Side-chain swaps in a minibinder against a Streptosporangiales DNA-binding protein

The starting design is a 72-residue helical minibinder that rests on its target, a DNA-binding protein from Streptosporangiales, through its second and third helices and the loop between them.

Target sequence (possibly one domain of the protein): MPARRLVTALVRPPLRLDAGRVHGPGLPPPVVAAVDRLRAELAEAPFRAPTADRLGELGLTPPVLAVAERAGTILRLPGDIVLLPGADRAALRVLHDLPQPFTVGRAREALDAPRRVTIALLEHLHRQGRTERLPEGHRVPEDEQPGD

Starting binder sequence: SEEESEEELRLALSLLEDLFNDFLRNGISKEDAYNYFDQRIIEFFGEDDEDNEEEDKEYSKIMFFLDQLKKQ

Backbone model:
Amino acid sequence: MPARRLVTALVRPPLRLDAGRVHGPGLPPPVVAAVDRLRAELAEAPFRAPTADRLGELGLTPPVLAVAERAGTILRLPGDIVLLPGADRAALRVLHDLPQPFTVGRAREALDAPRRVTIALLEHLHRQGRTERLPEGHRVPEDEQPGD
Amino acid sequence: SEEESEEELRLALSLLEDLFNDFLRNGISKEDAYNYFDQRIIEFFGEDDEDNEEEDKEYSKIMFFLDQLKKQ
């Protein structure tokens, strides 16, 4: 018996296949509603991530966040920071236009974001290789162009 | 004073290096050691919502040093 068929049988319960439809138009209505409220919250201030209490008020509970993240409808950063997809590319565009290198404080002012969110965005971009750390601050490499 | 700030930074970097190497000696991978200290440093410097230019410069030097430890 081919090992692939055995593995397929062991990991293909019908419930898993059905549960795998959690992205795009098939998202549960409560998740869609919570993400829509998040989108409205961030419309005018895309880097002002809601507080933990505010996420709860918007319906972005841990289970909802997990589903939304898996579906690609939110961006989660370390420290329980929740933004919209593409916020990292938008941040990179802002940081690219700063005098290089820049400090956390300069980045925070330019992004109009809380300090904790700014640090989390910088960490995220660094791990992507989109920025580099220098003893003097942070730098967007000259050849790094944000996608949009 | 500036002299006191430089000494405190030097001690912090020395401690970070010692702890990082201790993690490695105890079988923790470089990646896991890096992630552990990276998270703690980010949390520490993100606790206060007010900017401080001197702290931001210290943050940059500390994070650069941590990156160098990972590269070794």

Binder helix 2 lays Ile42 against target Ile119 and Glu123, while its Tyr34, Asn35 and Asp38 make polar contacts among target His126, Arg127 and Arg133. Binder Asp49, Asp51 and Asp56 gather around target Arg115. Helix 3 runs from target Thr103 and Val104 across the segment from Arg133 to His138.

Every structure and binding outcome here is computed, and none has been measured. Each design carries swaps in the binder and is compared with the parent, the best design up to that point.

In design 1, F45D and D51E render the binder far less potent in the prediction. In the parent, Phe45 hydrogen-bonds through its backbone to target Arg115, and loop residue Asp51 forms salt bridges with target Arg108 and Arg115. The variant cannot be placed reliably, so its contacts are unknown. Losing a ring and lengthening the acid are both possible causes. The starting design remains the parent.

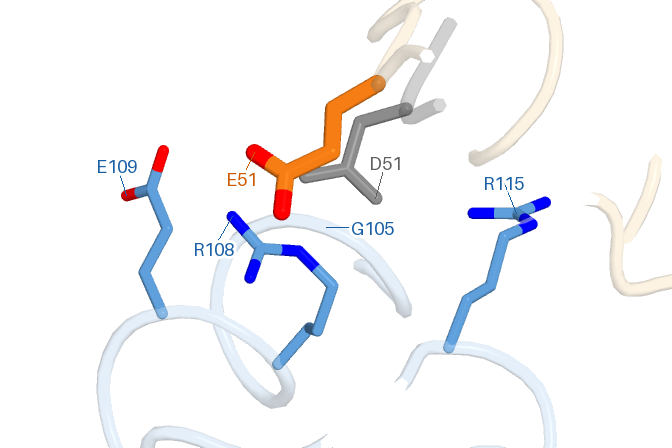
D51E laid onto the earlier pose near target Gly105, Arg108, Glu109 and Arg115, with the old side chain gray, the new one orange and target residues blue. Here and below, any dashes link polar atoms that lie close in one sampled model; a bond that most other predictions lack is treated as absent in the text.

Design 2, with L19K and F45Y, seemingly has a higher predicted affinity than the parent. Position 19, in helix 1, has no lasting contact with the target as either residue, and Tyr45 keeps the backbone hydrogen bond to target Arg115. The contacts do not explain the gain. Both swaps enter the parent.

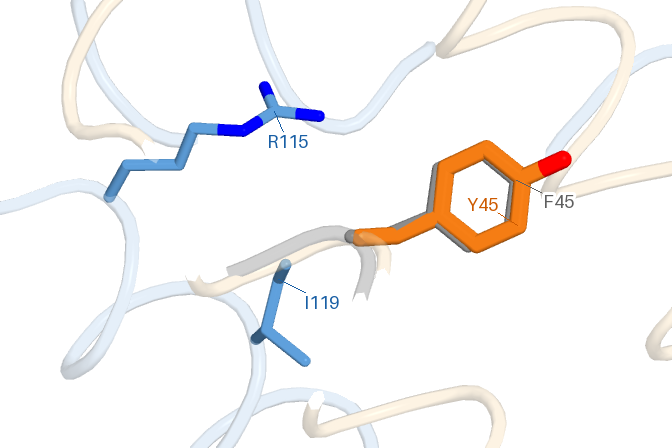
F45Y beside target Arg115 and Ile119.

Incorporating N35I and Y45E, in design 3, is expected to leave affinity about unchanged. Ile35 forfeits the hydrogen bond from Asn35 to target Arg127. The pose shifts, Glu45 forms a salt bridge with target Arg115 and touches Ile119, and the backbone of binder Asp48 now bonds to Arg115. Gains and losses may cancel, and an acid at position 45 is evidently not always harmful. The parent stays.

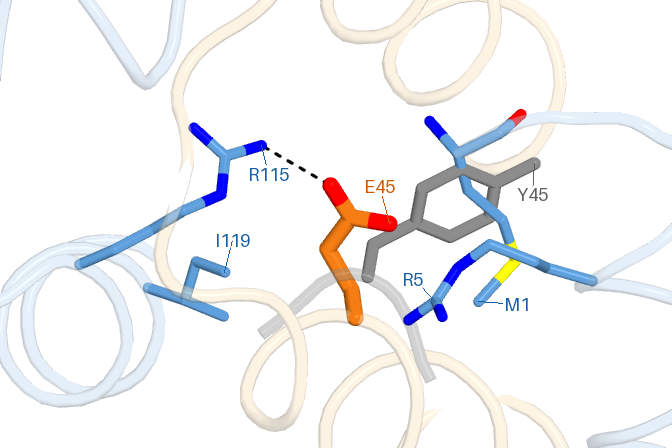
Y45E, with the old binder laid onto the new pose, and target Met1, Arg5, Arg115 and Ile119.

According to the structural model, Y34F and D51N in design 4 leave binding essentially unaffected. Phe34 lacks the hydroxyl and loses the hydrogen bond to target Arg133, and the salt bridge from binder Asp38 to that arginine also goes. Asn51 gives up its salt bridges but hydrogen-bonds to target Arg108 and Glu109. Removing a negative charge beside Glu109 may offset the lost attraction. Neither swap is kept.

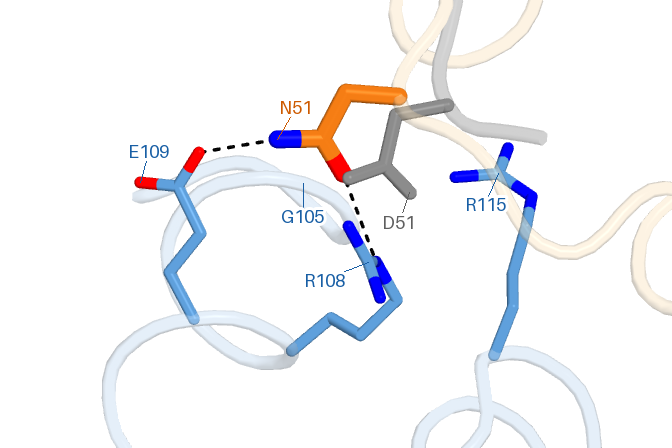
D51N among target Gly105, Arg108, Glu109 and Arg115.

Design 5 sets I42V and K61F against the parent, and the two are predicted to bind about equally. The smaller Val42 still reaches target Ile119 and Glu123, and Phe61 in helix 3 leans on target Pro135 as the lysine does. Unchanged partners fit the unchanged outcome, and the parent stands.

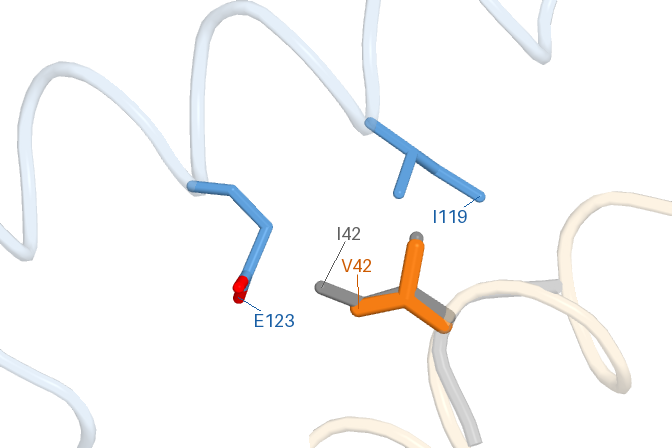
I42V next to target Ile119 and Glu123.

Carrying D51Q and F64L, design 6 forms a weaker modelled interaction than the parent. Gln51 holds none of the aspartate's contacts, which suggests that this longer amide suits the site less well than asparagine. In helix 3, Phe64 covers target Leu134 and Pro135, whereas Leu64 meets Arg133 and Pro135 and leaves Leu134. Either change could be responsible, and both are dropped.

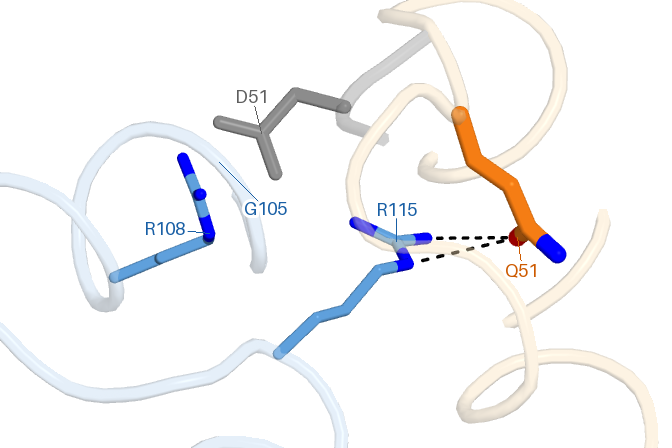
D51Q near target Gly105, Arg108 and Arg115.

E50V and F64Y render design 7 neither clearly more nor less potent in the prediction. Loop position 50 only grazes target Arg115, before and after. Tyr64 lies on target Leu134 and Pro135 like the phenylalanine, so the ring appears to do the same work with a hydroxyl attached. The parent is retained.

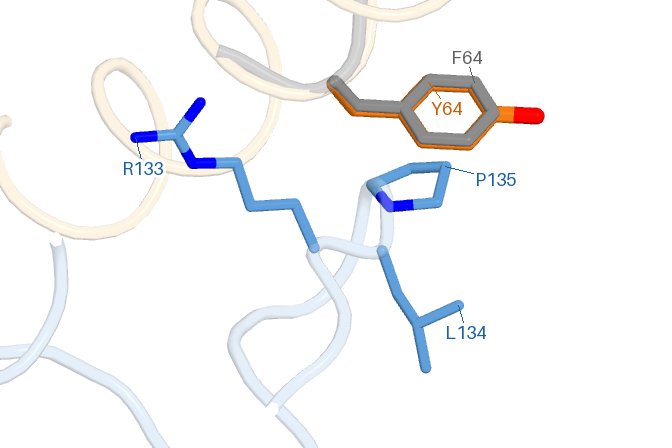
F64Y beside target Arg133, Leu134 and Pro135.

With I42F, D48E and D49L, design 8 has a computed affinity far below the parent's. Phe42 reaches target Pro78, Gly79 and Ala120, keeping Ile119 but leaving Glu123. Position 48 remains marginal. Leu49 loses the aspartate's hydrogen bond to the backbone of target Arg115, and binder Tyr45 loses its own bond to that residue. The ring may be wedging helix 2 out of place, or the loop may have lost an anchor. All three swaps are discarded.

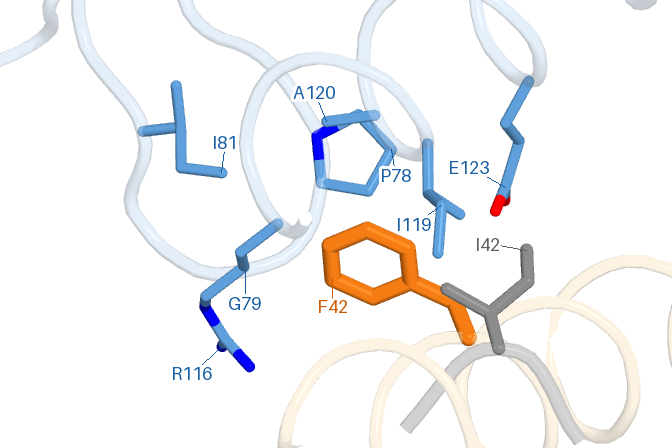
I42F with target Pro78, Gly79, Ile81, Arg116, Ile119, Ala120 and Glu123.

Incorporating I42M, K61Q and I62L, in design 9, is predicted to boost affinity. Met42 retains target Ile119 and Glu123 and adds Pro78. Gln61 still rests on target Pro135, and position 62 has no persistent contact either way. A flexible, unbranched chain may extend the nonpolar contact without crowding, although the methionine is not tested alone. This design becomes the parent.

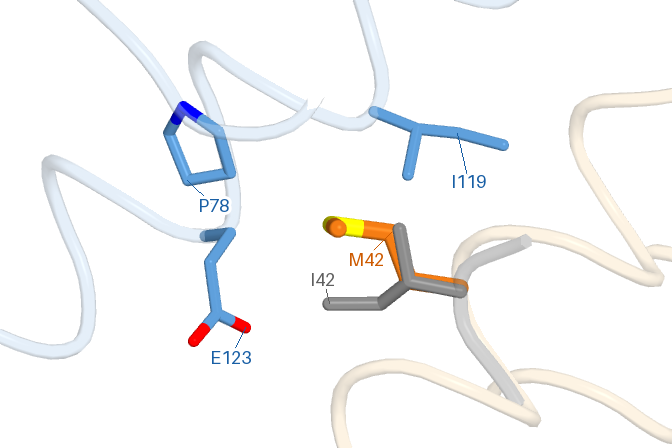
I42M among target Pro78, Ile119 and Glu123.

In the model, N35Y and D67K in design 10 greatly decrease binding. Tyr35 lies against target Arg127 in place of a hydrogen bond. Asp67, in helix 3, hydrogen-bonds to target His126 and forms a salt bridge with Arg133, but Lys67 hardly reaches either. Binder Asp49 also loses its bond to the Arg115 backbone. Since design 3 tolerates losing Asn35, the charge reversal beside an arginine is the likelier cause. The parent is unchanged.

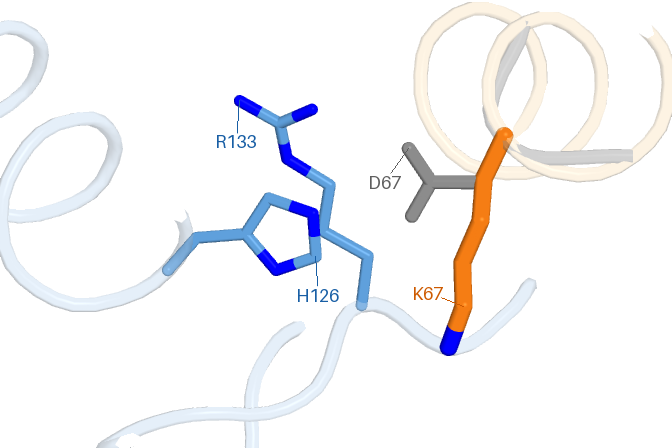
D67K, with the old binder laid onto the new pose, near target His126 and Arg133.

Design 11, bearing Y34R and M63K, is predicted to bind more weakly than the parent. Arg34 loses the tyrosine's hydrogen bond to target Arg133. Lys63, replacing a methionine that lies against Arg133, gains a salt bridge with target Glu123 but brings its charge close to that arginine. Binder Asn35 and Asp38 lose bonds to Arg127 and Arg133, respectively. Added positive charge probably suits this basic patch poorly, and neither swap is kept.

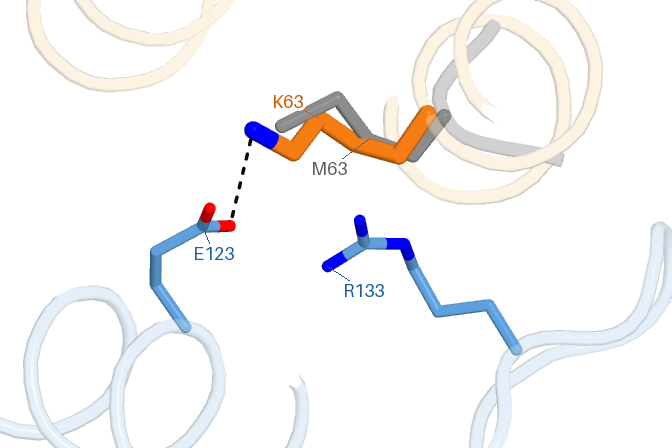
M63K near target Glu123 and Arg133.

Carrying D51N and Q61K, design 12 forms a modelled interaction that roughly matches the parent's. Asn51 again trades salt bridges for hydrogen bonding, here to target Arg108, and binder Asp49 takes up a salt bridge with that arginine, perhaps compensating. Lys61 keeps the contact with target Pro135. The parent stays.

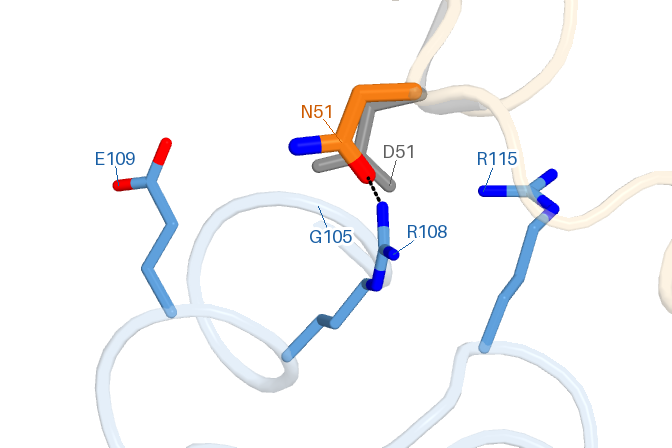
D51N beside target Gly105, Arg108, Glu109 and Arg115.

In design 13, D48P and F64Q lower the predicted potency. Pro48, like the aspartate, only brushes target Arg115, though it may constrain the loop. Gln64 keeps target Leu134 and Pro135 and adds Arg133, but a polar amide probably covers them less well than a ring. That reading fits the leucine and tyrosine variants too. Both swaps are set aside.

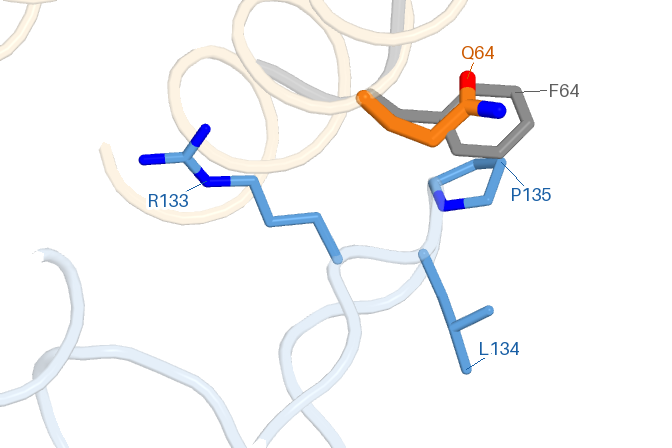
F64Q against target Arg133, Leu134 and Pro135.

The M42Y and G46F variant, design 14, seemingly has a far lower computed affinity than the parent. No dependable pose emerges. In the parent, Met42 sits among target Pro78, Ile119 and Glu123, and Gly46 skims Arg116 and Ile119. Two large rings on this face of helix 2 may leave it no room to settle. The parent is retained.

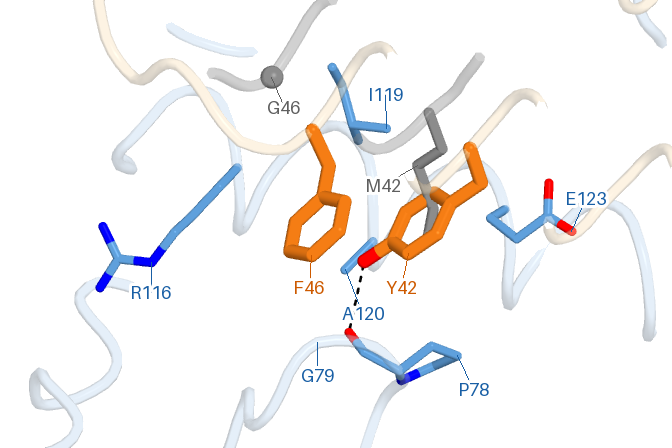
M42Y and G46F with target Pro78, Gly79, Arg116, Ile119, Ala120 and Glu123.

Incorporating S5A and D38S, in design 15, is expected to raise affinity. Position 5, in helix 1, makes no regular target contact. Asp38 forms salt bridges with target Arg127 and Arg133 but sits near the like charge of Glu123. Ser38 hydrogen-bonds to Arg127 without that repulsion, and binder Tyr34 now bonds to Glu123. Relief of the repulsion may outweigh the lost salt bridges. Both swaps pass into the parent.

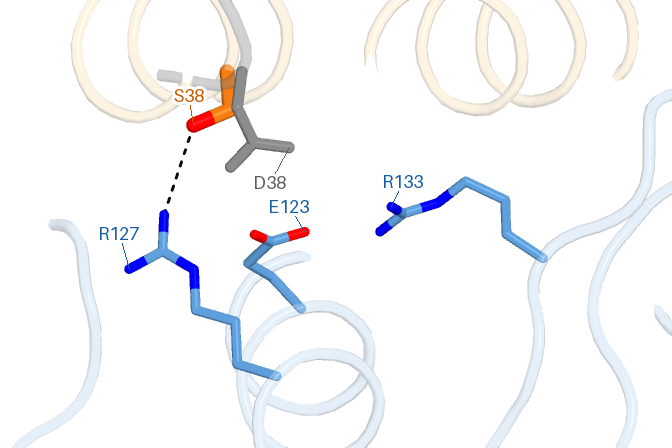
D38S among target Glu123, Arg127 and Arg133.

According to the model, Q39L and K57Y in design 16 increase binding. Gln39 has no stable partner, whereas Leu39 meets target Pro78. Lys57 only grazes target Pro135, whereas Tyr57 lies against Glu136. Binder Ser60 also gains contact with Glu136, and Gln61 hydrogen-bonds to the Pro135 backbone. The wider interface plausibly explains the gain, and both swaps are kept.

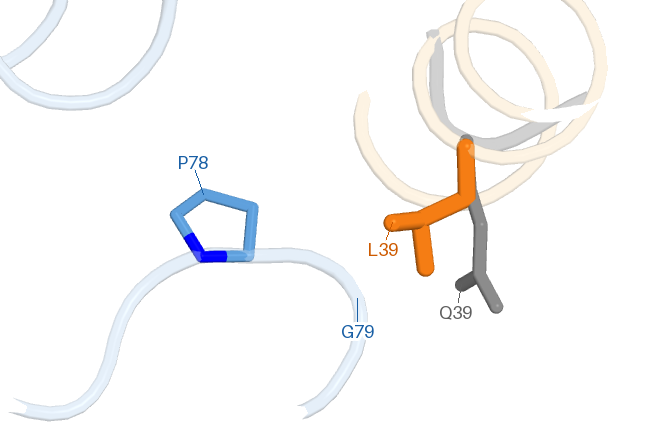
Q39L beside target Pro78 and Gly79.

Design 16 is the best overall, with a confidently modelled interface and predicted binding far better than at the start. It carries S5A, L19K, D38S, Q39L, I42M, F45Y, K57Y, K61Q and I62L.

Final binder sequence: SEEEAEEELRLALSLLEDKFNDFLRNGISKEDAYNYFSLRIMEFYGEDDEDNEEEDYEYSQLMFFLDQLKKQ

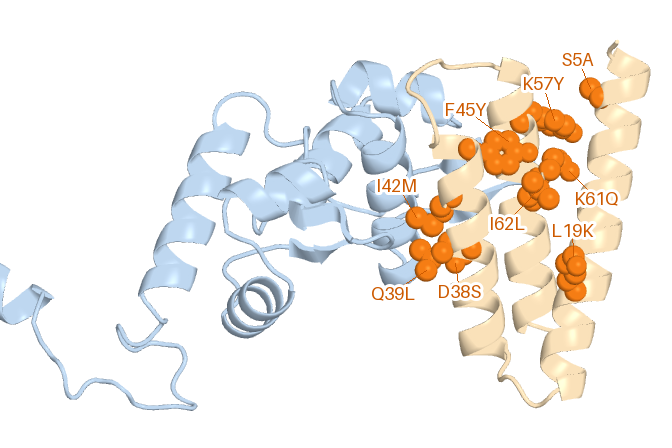
The final complex, with the target pale blue, the binder pale orange and side chains that differ from the start as orange spheres.

Bearing in mind that every swap comes with others, the predictions favor nonpolar, non-aromatic side chains on binder helix 2: Leu39 at target Pro78, and Met42 across Pro78, Ile119, Ala120 and Glu123. Nearby they favor a small neutral Ser38 facing target Arg127, with Tyr34 bonding to Glu123. Around target Arg108 and Arg115, they retain binder Tyr45, Asp49, the unvaried Asp56, and a short aspartate or asparagine at position 51. On helix 3, they favor Tyr57 at target Glu136, a ring at position 64 over Leu134 and Pro135, and Met63 and Asp67 beside Arg133, while position 61 accepts varied side chains. They argue against rings at binder positions 42 and 46, longer side chains at 51, a nonpolar residue at 49, loss of the ring at 64, and positive charge at 34, 63 or 67 near target Arg133.